Mutations in a minibinder against a Spongiibacteraceae DUF1330 domain-containing protein

Target sequence: MKHYIFAKLNFTEFDWIKSYQENVPDIIEQAGGKILARTHKTEVSEGSCDQPHVILLVEFPSKKSADDFYTSEEYRPYLEARLAGSVSEIHSFAGEDSVGTSS

Starting binder sequence: GIENLPADALKKAKAFNAELKEVIKEVVREEGADQARKQFGAFMFQYLEFLEAAGIKELSSKEIEEAVKKVLDEAIREVQ

This is the structural model for those sequences.
Amino acid sequence: MKHYIFAKLNFTEFDWIKSYQENVPDIIEQAGGKILARTHKTEVSEGSCDQPHVILLVEFPSKKSADDFYTSEEYRPYLEARLAGSVSEIHSFAGEDSVGTSS
Amino acid sequence: GIENLPADALKKAKAFNAELKEVIKEVVREEGADQARKQFGAFMFQYLEFLEAAGIKELSSKEIEEAVKKVLDEAIREVQ
Repeated sequence: MKHYIFAKLNFTEFDWIKSYQENVPDIIEQAGGKILARTHKTEVSEGSCDQPHVILLVEFPSKKSADDFYTSEEYRPYLEARLAGSVSEIHSFAGEDSVGTSS
Repeated sequence: GIENLPADALKKAKAFNAELKEVIKEVVREEGADQARKQFGAFMFQYLEFLEAAGIKELSSKEIEEAVKKVLDEAIREVQ
């Protein structure tokens, strides 16, 4: 079952971003991931939350592949840089309708 | 820093700075200067995407940040 990582990114430091953008897409791809969205063109449709600087959505072929990416030694220094240089919200979920629908 | 770029890269960077300034001015007109300042990280990301697409690798992280801050400050000043 496909698995998704959704992130709202807010940068507080900037010196790490260039290296991150140069390297992390390949690490994601090596884990079987696919970047579906990576965009600064965002809108707050409802609510009083601050507009994020970037929204990221990544699709993985499975939860295991997403977990393997996130915990990989190759990703670790980039993860640490992002944690130190941003205030972000990250959610992950299976591509399913777990609550059902009436049709 | 962008003045130290090779001539071709400098031309592209100047053109992008003008485009980014107009994007930021629209944010200032629609949402105010404080909101534009809060979006500095979004403008930084947009600048980094431009540099990658243009193949420009000569700018340090500090030079990039200074360039975006200058464009932001100019945009705010021009709308006020």

All complexes described here were modelled, and all binding outcomes were predictions rather than measurements.

1. The V23E variant was predicted to be a better binder than the starting design and became the incumbent. Position 23, in the binder's first helix, made no steady target contact as either valine or glutamate. Elsewhere, binder Gln39 lost its hydrogen bond to the backbone of target Gln51. The contacts did not explain the gain.

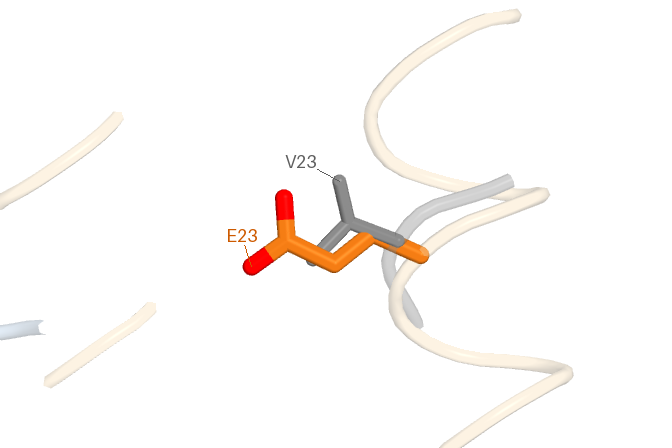
Close-up of V23E, with the old side chain gray and the new one orange; target residues, blue in the close-ups, are too distant to appear here. Dashes in these pictures mark polar contacts in a single prediction; the discussion ignores those that don't recur across predictions.

2. In the Q46H variant, predicted recognition of the target was about the same. In the second helix, binder Gln46 had packed against target His40 and hydrogen-bonded to it; histidine kept only the packing. Meanwhile, binder Glu23 gained a hydrogen bond to that target residue, Ala42 packed against it, and Gln39 bonded to the backbone of target Pro52. These changes may have offset the loss. The incumbent stayed.

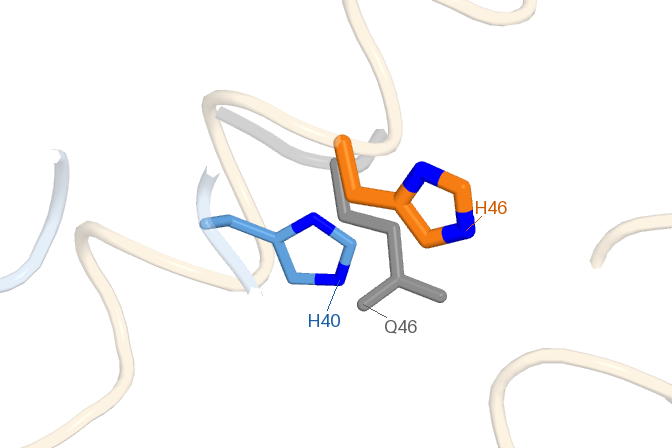
Close-up of Q46H with target His40.

3. With Q35S, A42Q, F45V and Q46L, all in the second helix, modelled binding was far weaker than in the incumbent, and the mutations were dropped. No reliable bound arrangement emerged, so the new contacts could not be read. Binder Phe45 had rested against target Phe11, Gln21, Arg38, His40 and Val54, a surface that valine was probably too small to cover. Glutamine may also have crowded target His53, where binder Ala42 had packed. No single mutation could be blamed.

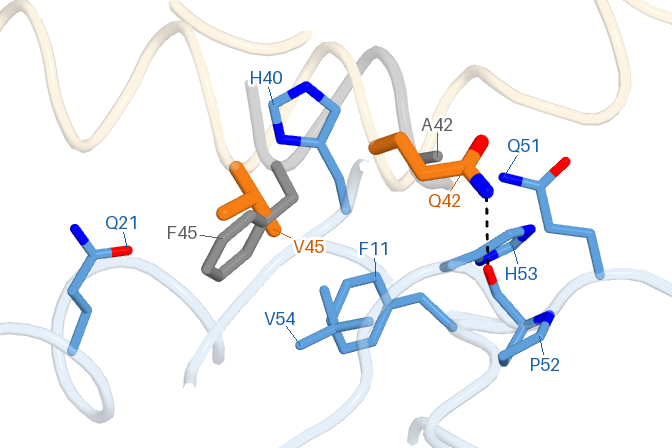
Close-up of F45V and A42Q with target Phe11, Gln21, His40, Gln51, Pro52, His53 and Val54.

4. The variant combining N17D, Q46H, E52L and S61N was a better predicted binder and became the incumbent. In the second helix, binder Glu52 had made no steady contact, whereas leucine packed against target Lys18, Gln21 and Glu22, plausibly using the hydrocarbon stretches of these polar side chains. Binder His46 and Asn61 preserved the contacts with target His40 and Asp15, respectively, and position 17 stayed off the interface. Binder Glu23 also engaged target His40, and Gln39 bonded to the backbone of target Pro52. Leu52 was an attractive explanation, but this variant did not isolate it.

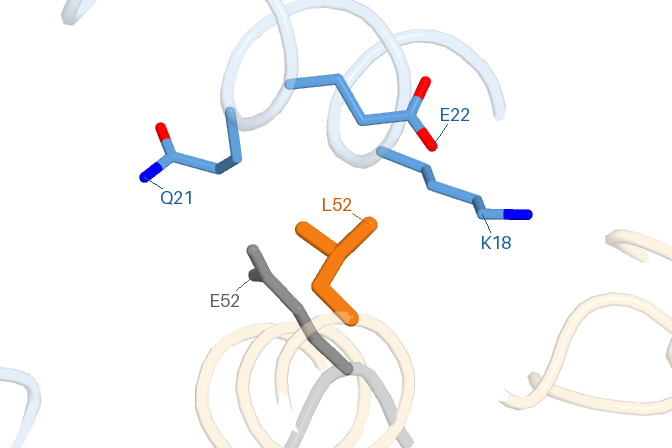
Close-up of E52L with target Lys18, Gln21 and Glu22.

5. In the E23N variant, predicted recognition was poorer, and the incumbent was kept. Binder Glu23 had packed on target His40 and hydrogen-bonded to it, while asparagine made no steady contact. The shorter, neutral side chain apparently lacked the reach or charge to hold the histidine. Binder Gln39 also lost its bond to the backbone of target Pro52, and binder Leu52 left target Lys18.

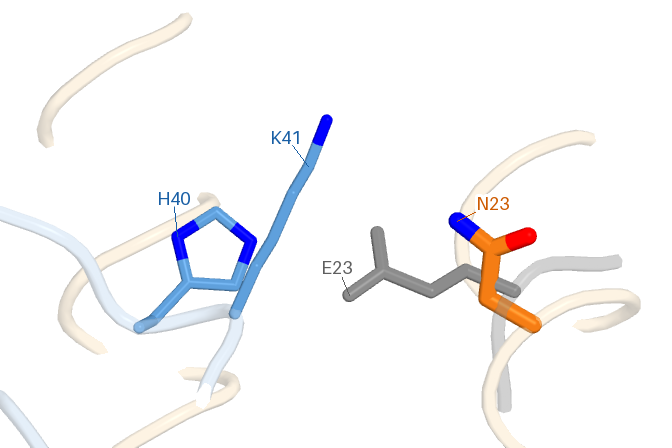
Close-up of E23N with target His40 and Lys41.

6. With Q35F and A42V, binding was computed to be far weaker, and neither mutation was retained. Binder Gln35 had hydrogen-bonded to target Gln51; phenylalanine could not do so and found no steady contact. Binder Val42 touched target His40 as well as His53, but Glu23 lost its hold on the former, and binder Gln39 stopped packing on target Gln51. The branched valine may have crowded a close fit, although the missing Gln35 bond could also have mattered.

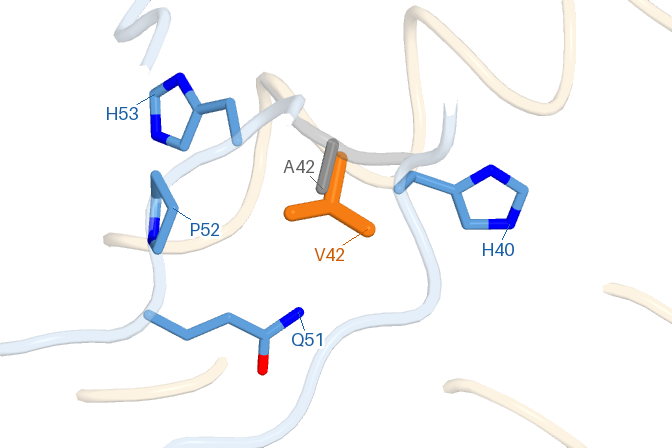
Close-up of A42V with target His40, Gln51, Pro52 and His53.

7. The F40M variant was predicted to be about as good a binder as the incumbent, which stayed. Methionine packed against target Phe14 from the second helix, as binder Phe40 had done. This suggested that a flexible hydrophobic side chain could serve here as well as an aromatic ring. Contact with target Lys18 passed from binder Leu52 to Leu48.

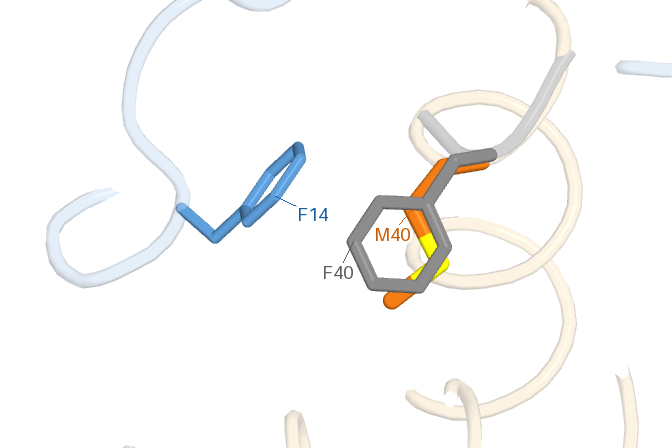
Close-up of F40M with target Phe14.

8. In the variant carrying E23Q and K38Y, modelled recognition was far poorer, and both mutations were discarded. Binder Tyr38 kept the backbone hydrogen bond that Lys38 had made to target His53. It also packed on target Asp50 and His53 and bonded to Asn10 and the backbone of Gln51. However, binder Gln23 only grazed target His40, and Gln39 lost its bond to the backbone of target Pro52. Since glutamine matches glutamate in length, the charge at position 23 may have mattered, but the tyrosine could equally have been harmful despite its added contacts.

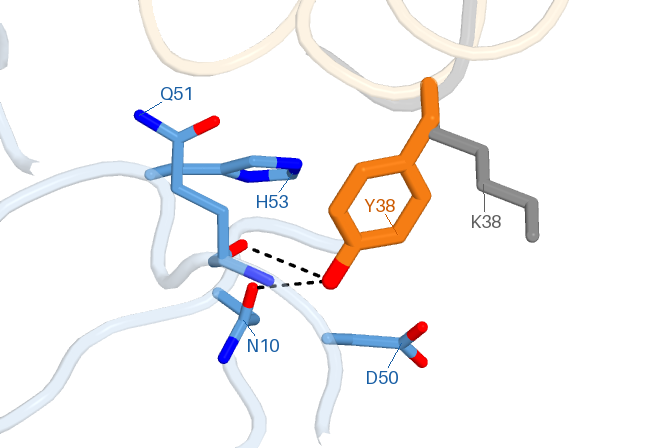
Close-up of K38Y with target Asn10, Asp50, Gln51 and His53.

9. With N61R, predicted binding was weaker than in the incumbent, so asparagine stayed. Both side chains packed against target Asp15 from the binder's third helix, and arginine formed no salt bridge despite its opposite charge. Binder Phe45 gained contact with target Ile17, and an unfavorable approach of binder Glu65 to target Asp15 disappeared. These changes did not account for the decline.

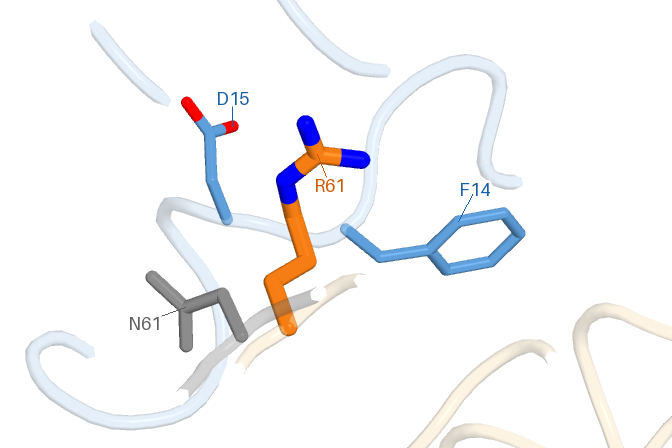
Close-up of N61R with target Phe14 and Asp15.

10. The variant with E31Q and L48V was a better binder in the predictions and became the incumbent. In the first helix, binder Gln31 formed a hydrogen bond to target Gln51, where glutamate had made no steady contact. In the second, Leu48 had packed only on target Ile17, while valine also touched Lys18 and Gln21. The smaller side chain may have let the helices settle closer, as the backbone of binder Leu59 now bonded to target Lys18. Binder Glu65 no longer sat near the like-charged target Asp15, though binder His46 lost its bond to target His40 and Leu52 left target Lys18. The two mutations shared the credit.

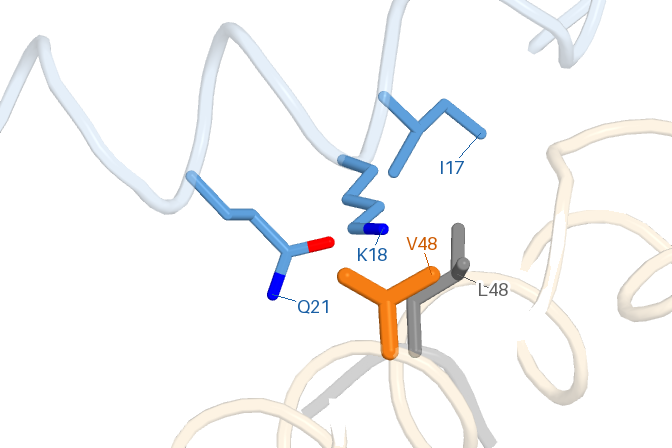
Close-up of L48V with target Ile17, Lys18 and Gln21.

11. With E23V, V48L, L52E and N61S, all returns to starting residues, predicted recognition was far poorer, and the incumbent stood. Binder Val23 lost target His40, Leu48 lost target Gln21, and Glu52 lost target Gln21 and Glu22. Binder Ser61 matched asparagine, packing on target Asp15 and bonding to its backbone. The bonds from binder Gln31 to target Gln51 and from binder Leu59 to target Lys18 also vanished. The decline probably reflected losses in several parts of the interface.

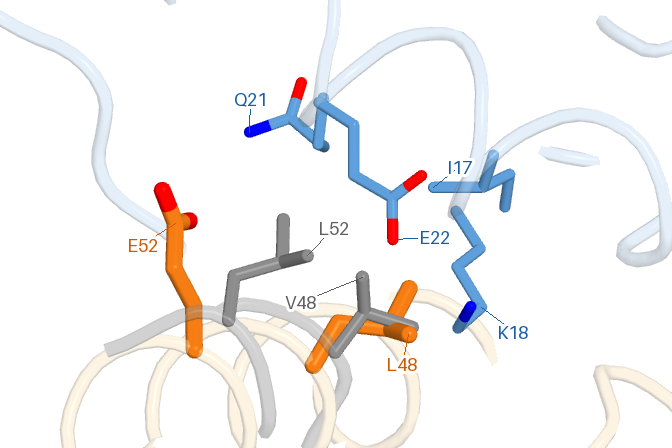
Close-up of V48L and L52E with target Ile17, Lys18, Gln21 and Glu22.

12. With L52E alone, modelled binding was weaker, and leucine was kept. Binder Leu52 had packed on target Gln21 and Glu22; glutamate touched only Glu22, placing one acidic side chain beside another. Binder Leu59 lost its backbone bond to target Lys18, and binder Glu65 again approached target Asp15. This single change supported the inference that the site preferred a hydrophobic residue to an acidic one.

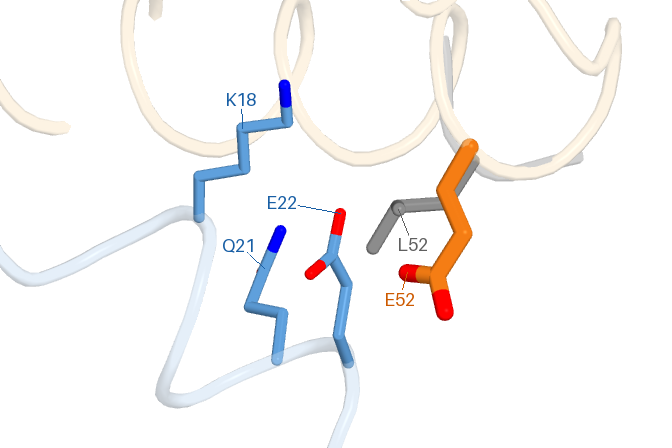
Close-up of L52E with target Lys18, Gln21 and Glu22.

13. The variant with I2V and Q39R was expected to bind about as well as the incumbent and was not adopted. Binder position 2 made no steady contact either way. Arg39 kept the packing on target Gln51 and the bond to the Pro52 backbone, and added bonds to Gln51 and to the backbones of His40 and Gln51. Binder Gln31 and Gln35, however, lost their bonds to target Gln51. Arginine seemed to replace its neighbors' interactions, leaving no net benefit.

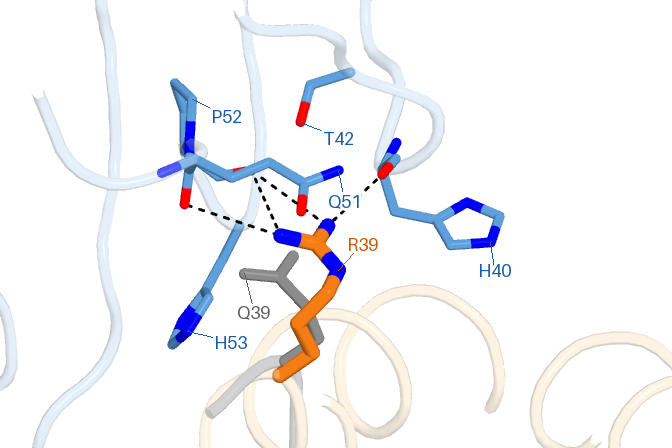
Close-up of Q39R with target His40, Thr42, Gln51, Pro52 and His53.

14. With I2V, E23V, Q39R and L52Q, computed recognition was far poorer, and the incumbent remained. Binder Arg39 again bonded to the target backbone at His40, Gln51 and Pro52, while binder Gln31 and Gln35 lost their bonds. Binder Val23 made no steady contact with target His40, and Gln52 touched target Gln21 but no longer Glu22. Because I2V and Q39R together had been tolerated, the decline pointed to E23V, L52Q or both.

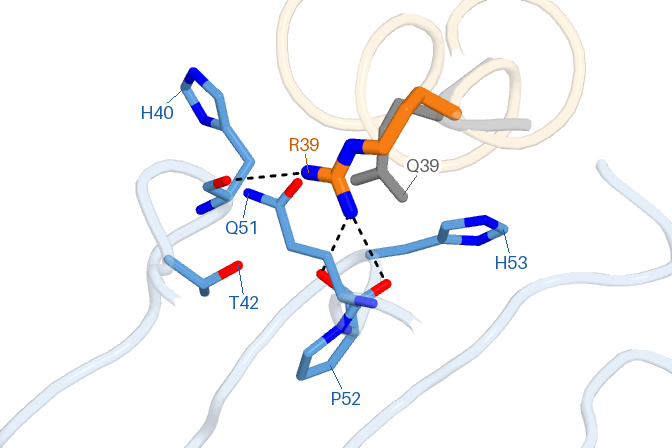
Close-up of Q39R with target His40, Thr42, Gln51, Pro52 and His53.

15. In the F45Q variant, predicted binding was weaker than in the incumbent, and phenylalanine was retained. Binder Phe45 had packed on target Phe11, Gln21, Arg38 and Val54. Glutamine kept Gln21 and Val54, hydrogen-bonded to Gln21 and touched His40, but lost Phe11 and Arg38. Binder His46 regained its bond to target His40, while Gln31 lost its bond to target Gln51. Polar contacts apparently could not replace a broad ring lying against aromatic and arginine side chains.

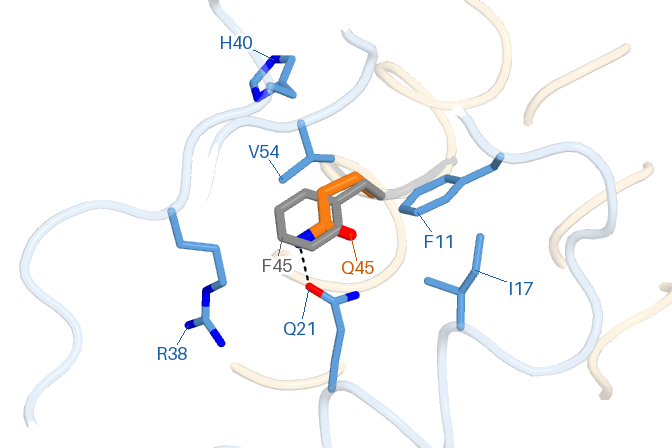
Close-up of F45Q with target Phe11, Ile17, Gln21, Arg38, His40 and Val54.

16. The variant with Q35L and A42I was a far worse predicted binder, and the incumbent was unchanged. Binder Leu35 made no steady contact, giving up the bond to target Gln51. Ile42 touched target His40 and Gln51 in addition to His53, yet binder Glu23 lost target His40 and Gln31 lost target Gln51, although binder Gln39 gained a bond there. As with valine, extra bulk at position 42 may have displaced polar partners, but its effect was never separated from the loss of Gln35.

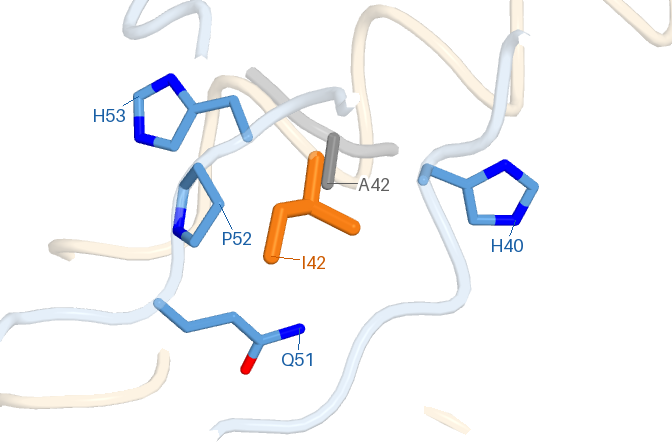
Close-up of A42I with target His40, Gln51, Pro52 and His53.

The best design overall was variant 10, carrying N17D, V23E, E31Q, Q46H, L48V, E52L and S61N. It was predicted to bind far better than the starting design, and its interface was modelled with confidence.

Final binder sequence: GIENLPADALKKAKAFDAELKEEIKEVVREQGADQARKQFGAFMFHYVEFLLAAGIKELSNKEIEEAVKKVLDEAIREVQ

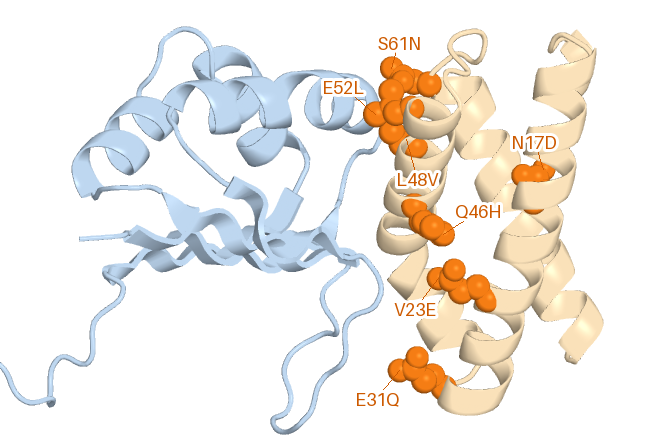
The whole final complex, with the target pale blue, the binder pale orange and the side chains that differ from the start shown as orange spheres.

For this target, the predictions favored an interface built on hydrophobic packing by the binder's second helix. They favored an aromatic ring at binder position 45 against target Phe11, Gln21, Arg38 and Val54, and leucine at 52 against target Gln21 and Glu22. Compact Val48 suited target Ile17, Lys18 and Gln21, though it was never tested alone. Target Phe14 accepted phenylalanine or methionine at binder position 40, alongside Met44.

Around this packing, the predictions favored glutamate at binder position 23 and histidine or glutamine at 46, facing target His40. Binder Gln31, Gln35 and Gln39 supplied hydrogen bonds to the target's Gln51–Pro52 loop, with arginine tolerated at 39. Binder Lys38 and Leu59 contributed backbone bonds to target His53 and Lys18, respectively, and small polar Asn61 sat against target Asp15.

The predictions argued against shortening or neutralizing binder Glu23, and against glutamine at 45, glutamate at 52 and arginine at 61. They also disfavored enlarging Ala42 while replacing Gln35, a combination that fared far worse each time. Added contacts did not reliably improve predicted binding when existing ones were lost in exchange.